The surface we are looking at is a patch of beta strands with loops along its edges, where hydrophobic side chains lie beside acidic ones. It belongs to a translation elongation factor EFG/EF2 domain-containing protein from Actinomycetes, and the binder covering it was an antibody Fv. Every structure and outcome here was computed, with the modelled interface as the basis for comparison, and nothing was measured.

Here is the target: MTPLPVPVRDVRVRVRMNACCGPFALVVADFEPPGADGALEVVSAVSERRLPAEFLPALREGLLEGLGEVTAAVLITDGAFHEVDSSELGYRIAGREGGRAALVGAGLLPPREADALRWATWPGRPRPGRKRNRP

And the starting design, with each chain numbered sequentially: VH: QVQLVQSGAEVKKPGSSVKVSCKASGYNFIAYYIHWVRQAPGQGLEWMGWIAPSDDTTQYNEKFKGRVTITADKSTSTAYMELSSLRSEDTAVYYCARQTLLTFYWGQGTTVTVSS VL: DIQMTQSPSSLSASVGDRVTITCKASQNGNNVVAWYQQKPGKAPKSLISSTNKLESGVPSRFSGSGSGTDFTLTISSLQPEDFATYFCQQLRPHPSTFGQGTKVEIK

Predicted structure:
Amino acid sequence: MTPLPVPVRDVRVRVRMNACCGPFALVVADFEPPGADGALEVVSAVSERRLPAEFLPALREGLLEGLGEVTAAVLITDGAFHEVDSSELGYRIAGREGGRAALVGAGLLPPREADALRWATWPGRPRPGRKRNRP
Amino acid sequence: QVQLVQSGAEVKKPGSSVKVSCKASGYNFIAYYIHWVRQAPGQGLEWMGWIAPSDDTTQYNEKFKGRVTITADKSTSTAYMELSSLRSEDTAVYYCARQTLLTFYWGQGTTVTVSS
Amino acid sequence: DIQMTQSPSSLSASVGDRVTITCKASQNGNNVVAWYQQKPGKAPKSLISSTNKLESGVPSRFSGSGSGTDFTLTISSLQPEDFATYFCQQLRPHPSTFGQGTKVEIK
């Protein structure tokens, strides 16, 4: 297990698949190196109304997928939930993208790996690989 | 283990400056913000400012505007707080603290006494 | 900036009493709140992180709760060693701010 070496803050993931009826999830998270036990720890500061606790296990599953063998402390600082469109799948996708974003932001993945992130943004995100201008 | 060890107590005259050190060990120094917080005798905790050791970004409490400077030395894993133009009301215990996502972990404190 | 208003400012209680200390944030900003115990001449010691997470080595009689703007530290059965001043802190959103403190005296 590899500890996340540096913080990655303000990772915003807004999952929206299909304009109608697709999964929706919005989370904002800060990532830090793990605590003394070296394990992934996920804590939410978000009210039940904005991010129901029932979705936190799916979000955690996604974070495990995205971070892989990397461990971190993760604080969920904001969220949004739709009574109709939100699902465990949406939050799992959000966790996976957020975890991958943290790896890119911490330098554990090459900057070009950000090109595969569909919904994640954060202040230090490398420029997307679209061919609008020369890099 | 994770430790923040501060420099020793100081007695200063009004108008002078004090520089308190905070030596960090047992964790990745640049991964966490360091805060400075003081506590006058019998009073509550008063936040002074913070530094991000990774890039030296700082923010200061407006109350101390122009009098406080917070710095960090990555090579020695040490943060510093300097307070200038000292007054008797600056007599306090000065703490450094490591901010995690969930809480602060505190140094042992440095007593600064300002008297004529 | 979010201000934390802590109450009461002091209280006296007997060993075995249930003690409740509250902090109210001036705004609901998805607040991250911590609680500290401070004994005379000592640095603050973290008791509760992230509203309700008990720190390692802290007795289970301490608990935290709350959301939005209202946060509570509870000592379920006060012990003589719990004589101390207690502070709440809003860590997030920035800038971080502290409550004024509550001095707990044992009768």

At the outset, heavy L101 lay across target D30, E32, A73, V74 and L75, and heavy L102 rested on target V43. The first heavy loop met target P5, P7 and P33, while light R92 and K53 paired with target D30 and E41, respectively. Each mutant was built on, and compared with, the best design so far, which I'll call the baseline.

## Light V32L

After light V32L, the binder was predicted to hold the target far more loosely than the baseline did. The valine had rested against target L75, and with leucine no reliable placement emerged. Perhaps the longer side chain lacked room.

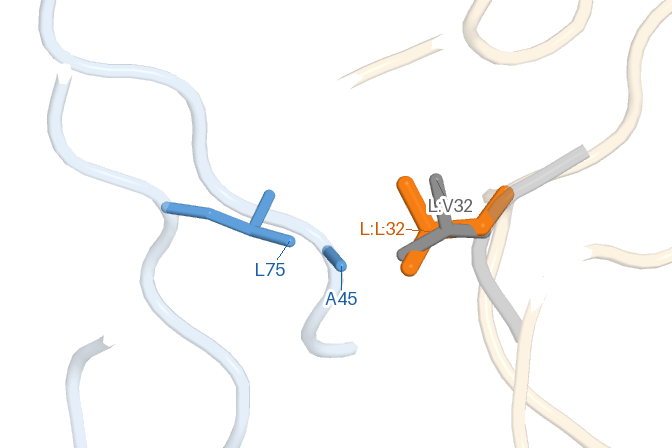
Light V32L near target A45 and L75, with the old side chain gray, the new one orange and target residues blue. Here and below, any dashes link polar atoms that lie close in one sampled model; the text counts only contacts that most of the models share.

## Light R92K

Consider light R92K, which left predicted binding about where it was. Lysine kept the salt bridge to target D30 but gave up arginine's contact with target T77, suggesting that the charge mattered more. The baseline kept its arginine.

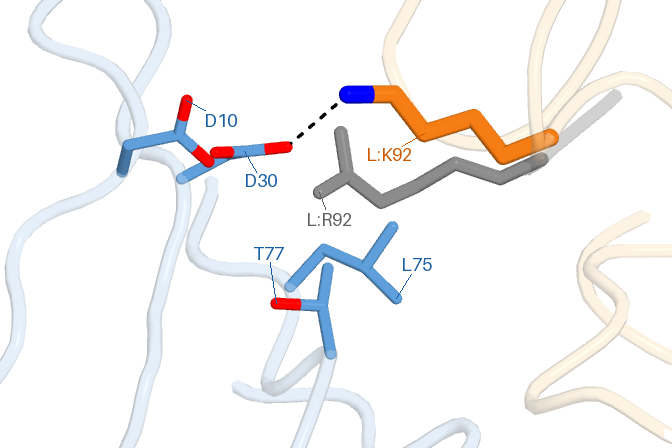
Light R92K with target D10, D30, L75 and T77.

## Heavy A31G/light R92L

The binder bearing heavy A31G/light R92L was expected to engage the target far less tightly than the baseline. The alanine had leaned on target P7 and P33, and the arginine had paired with target D30, as leucine cannot. The mutant could not be placed with confidence, and this pair alone could not tell us which replacement was responsible.

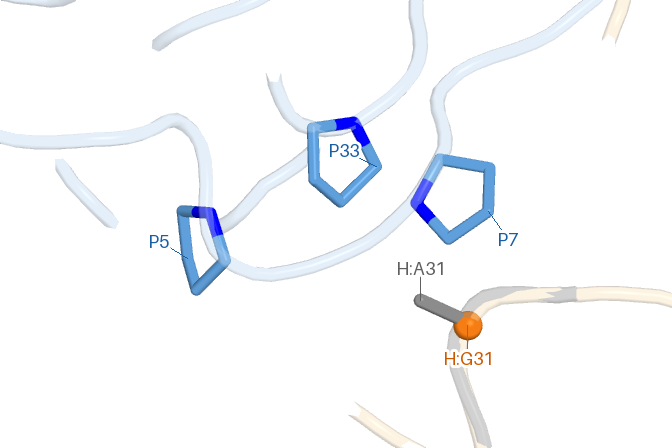
Heavy A31G, laid onto the earlier pose, with target P5, P7 and P33.

## Light S50R

With light S50R, the modelled grip became much looser. The serine had only grazed target V43, and the arginine mutant found no dependable pose. A long, charged side chain may have been hard to accommodate beside that hydrophobic spot.

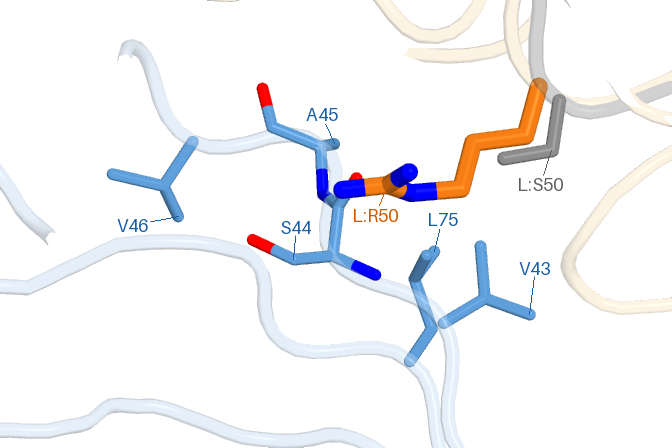
Light S50R, laid onto the earlier pose, with target V43, S44, A45, V46 and L75.

## Light N31K

Now take light N31K, which improved predicted binding. Asparagine and lysine both merely brushed target A45, so the contacts do not explain the gain. This mutant became the baseline.

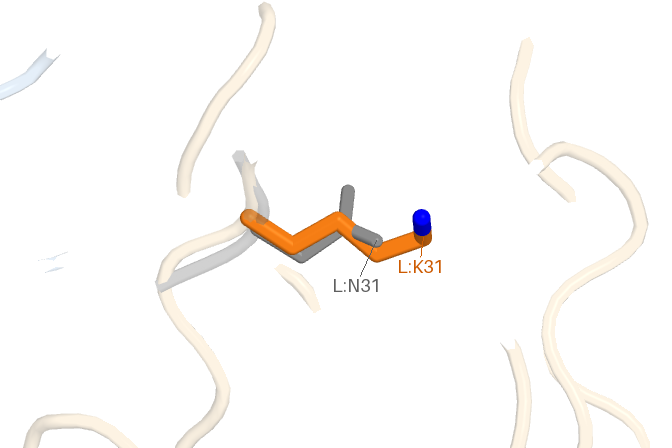
Light N31K, with no target residue close enough to draw.

## Heavy A31G

The mutant carrying heavy A31G was computed to engage the target far more tightly, and it became the baseline. In the preceding design, alanine had touched target P33 and made a backbone hydrogen bond to target R9. Glycine only skimmed the surface, but heavy I30 now reached target V6, heavy Y33 reached target P7, and light N30 reached target A45. Losing the methyl group may have let the loop settle differently.

That points to light R92L as the trouble in the earlier pair, although the baseline had changed in between.

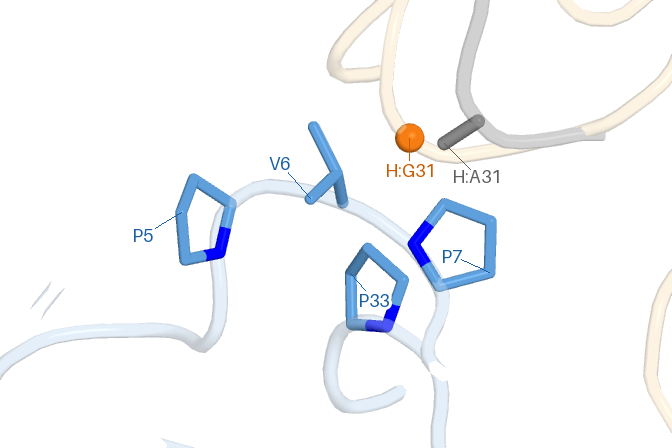
Heavy A31G among target P5, V6, P7 and P33.

## Heavy Q99W

After heavy Q99W, the predicted hold was far weaker than the baseline's. Glutamine had lightly touched target R9 and E32, whereas tryptophan made no lasting contact. Heavy Y33, D55 and T57 gained polar bonds to target R9, but heavy Y32 lost its packing on target E32 and its hydrogen bond to target P33, and heavy L101 left target D30. The bulky ring probably disturbed its neighbours.

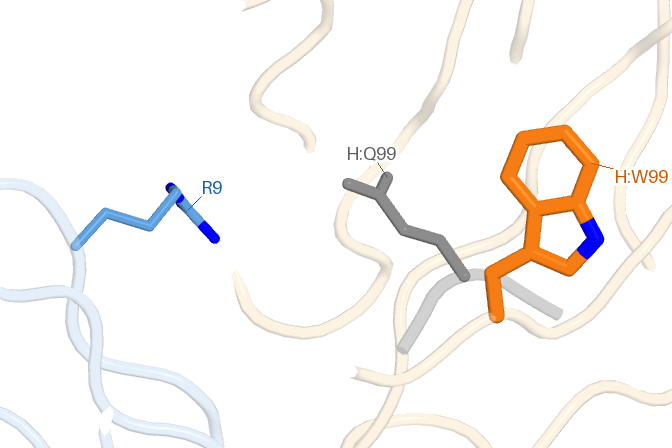
Heavy Q99W with target R9.

## Heavy S54Y

Consider next heavy S54Y, which greatly worsened modelled binding. Serine had sat against target V6, while tyrosine met target I93 and W119 in a shifted pose. Heavy Y32, Y33 and L101 lost their respective contacts with target E32, P7 and D30. The new patch apparently did not repay those losses.

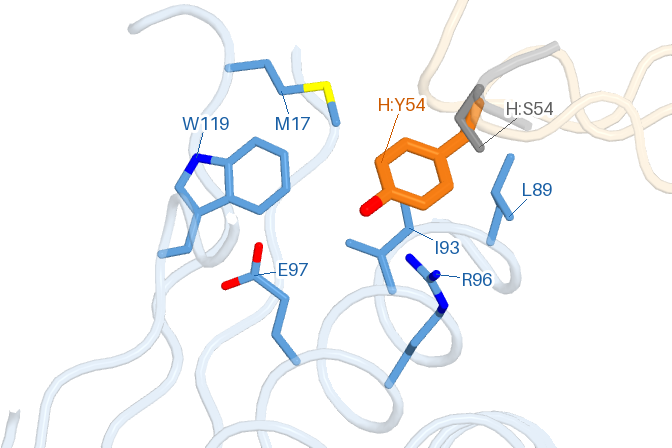
Heavy S54Y, with the old binder laid onto the new pose, near target residues including I93 and W119.

## Heavy T57N/T100R

The binder bearing heavy T57N/T100R was predicted to engage the target more tightly, and both replacements were carried forward. Heavy position 57 had no stable contact before or after. Heavy T100 had scarcely reached target E32, whereas arginine lay against target G35 and formed a salt bridge with target E41.

The pose moved as well. Heavy G31 gained a backbone hydrogen bond to target R9, heavy S54 took over from heavy Y33 on target P7, and heavy L101 traded packing on target D30 and E32 for E41. The salt bridge is a tempting explanation, but neither replacement was tried alone.

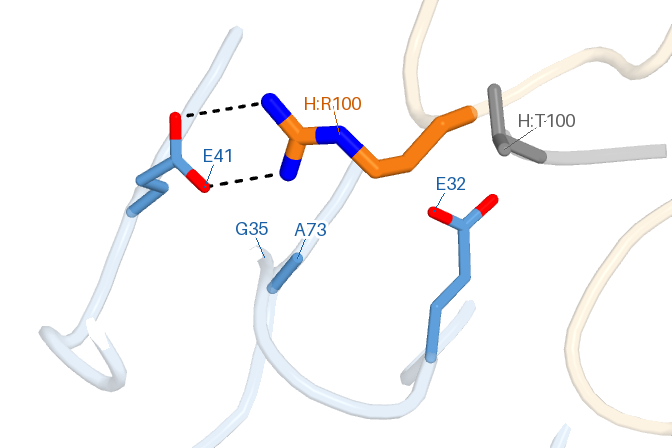
Heavy T100R with target E32, G35, E41 and A73.

## Heavy A52L

Following heavy A52L, the binder was expected to hold on more loosely than the baseline. Alanine had just grazed target R9. Leucine reached target P7, and heavy L101 exchanged target V74 for E32, but heavy G31 lost its bond to target R9 and heavy R100 came off target G35. The extra bulk may have nudged the loops out of place.

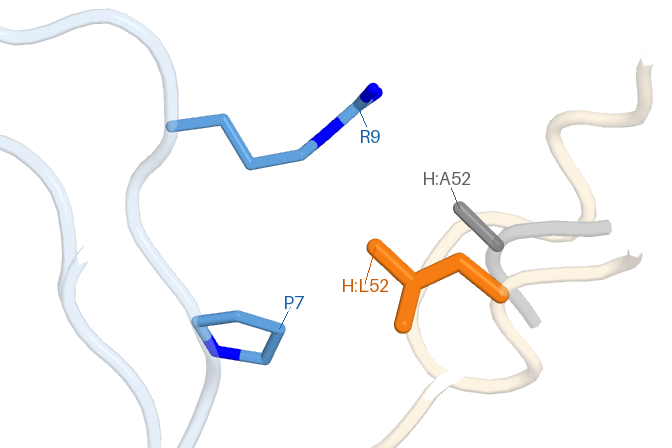
Heavy A52L beside target P7 and R9.

## Light L91G

Then came light L91G, which sharply reduced predicted binding. Neither residue was in steady contact with the target, yet the pose shifted. Heavy N28 and G31 lost their hydrogen bonds to target P5 and R9, and heavy Y32 left target E32. I would infer that the leucine supported the binding loops from within.

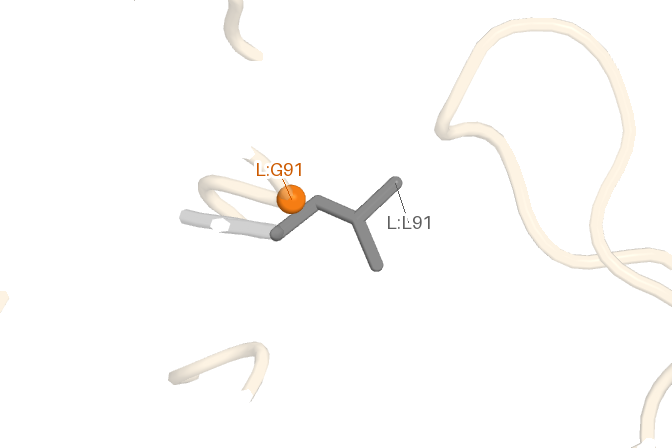
Light L91G, with the old binder laid onto the new pose and no target residue near enough to draw.

## Heavy F104L/light R92K

The mutant with heavy F104L/light R92K engaged the target far less tightly in the prediction. Lysine again kept target D30 and lost T77, and heavy position 104 had no consistent contact either way. Elsewhere, heavy G31, R100 and L101 lost their respective links to target R9, G35 and V43. Since light R92K had been neutral on an earlier baseline, suspicion falls on removing the phenylalanine, possibly another internal support.

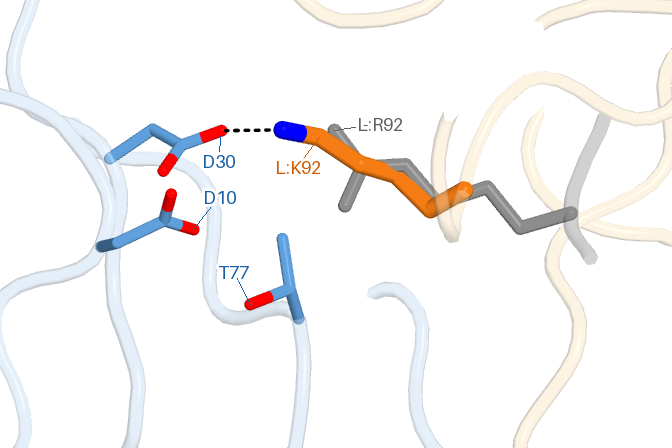
Light R92K with target D10, D30 and T77.

## Light N28W

After light N28W, the binder was computed to hold on about as tightly as the baseline. Asparagine had made no lasting contact, and tryptophan lay against target R49. An aromatic ring can pair well with arginine, but this contact brought no clear benefit, and the replacement was not kept.

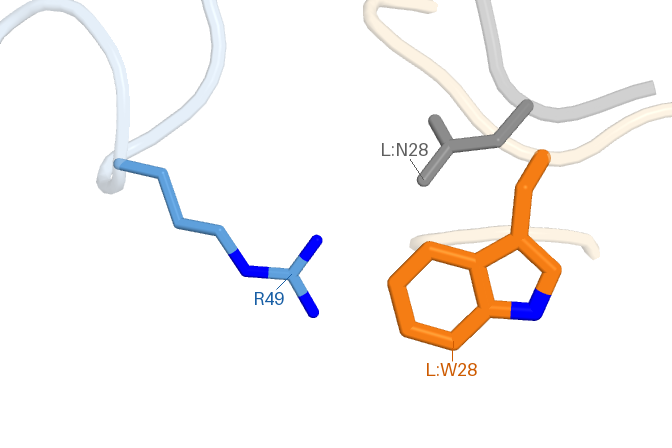
Light N28W beside target R49.

## Heavy Y32H/light V33L

Consider heavy Y32H/light V33L, which worsened predicted binding. Tyrosine had rested on target E32 and P33 and hydrogen bonded to the backbone of target P33 and P34. Histidine held only target E32, adding a hydrogen bond there, and heavy R100 slipped off target G35. Light position 33 had no regular contact in either form. The shorter ring plausibly fell short of that backbone, though the light replacement may have contributed.

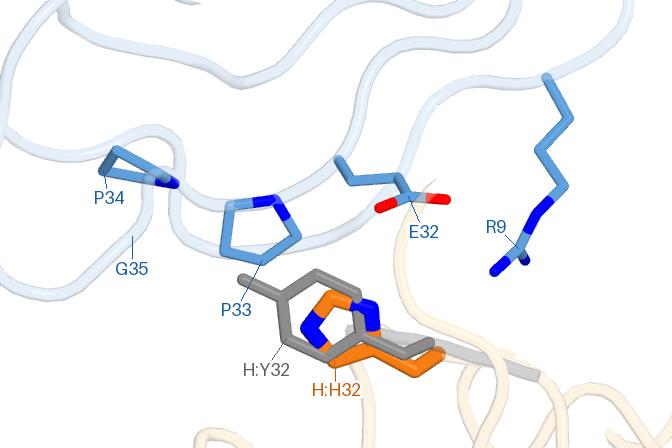
Heavy Y32H with target R9, E32, P33, P34 and G35.

## Heavy A52V

The binder bearing heavy A52V was modelled as engaging the target far less tightly than the baseline. Where alanine had brushed target R9, valine pressed on target P7, and heavy S54 moved from there to target V6. As with leucine, heavy G31 lost its bond to target R9 and heavy R100 left target G35. Both larger residues seem to have crowded this spot, valine perhaps more so because it branches nearer the backbone.

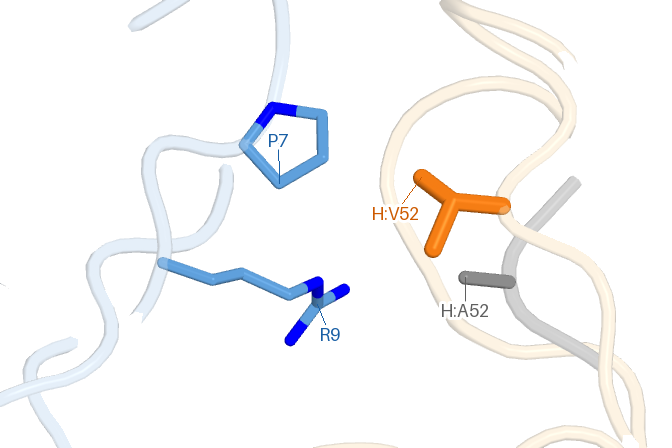
Heavy A52V beside target P7 and R9.

## What this surface asks of a binder

The best design carried heavy A31G/T57N/T100R and light N31K. It was predicted to bind far better than the start, and its interface was modelled with confidence.

Here is its sequence: VH: QVQLVQSGAEVKKPGSSVKVSCKASGYNFIGYYIHWVRQAPGQGLEWMGWIAPSDDNTQYNEKFKGRVTITADKSTSTAYMELSSLRSEDTAVYYCARQRLLTFYWGQGTTVTVSS VL: DIQMTQSPSSLSASVGDRVTITCKASQNGNKVVAWYQQKPGKAPKSLISSTNKLESGVPSRFSGSGSGTDFTLTISSLQPEDFATYFCQQLRPHPSTFGQGTKVEIK

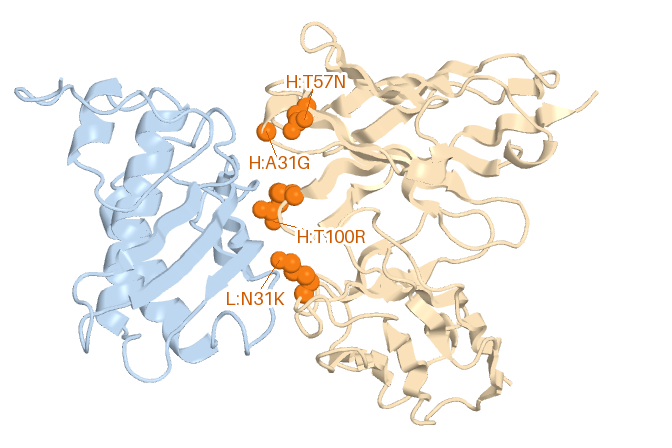
The whole final complex, with the target pale blue, the binder pale orange and side chains that differ from the start as orange spheres.

So what did the predictions favor? At the centre, heavy L101 and L102, never themselves varied, covered the hydrophobic patch around target V43 and L75. Positive charges flanked them, with heavy R100 at target E41 and light R92 at target D30, where lysine also served in the starting design. In the first heavy loop, the favored arrangement had glycine at 31, tyrosine at 32 reaching the backbone of target P33 and P34, and asparagine at 28 bonding to that of target P5. Lysine was preferred at light 31, for reasons the contacts left open.

The predictions argued against added bulk at heavy 52, 54 and 99 and at light 32 and 50, even where it bought a new contact. They also favored keeping light L91, and probably heavy F104, hydrophobic side chains that made no steady contact with the target but may have held the binding loops in shape.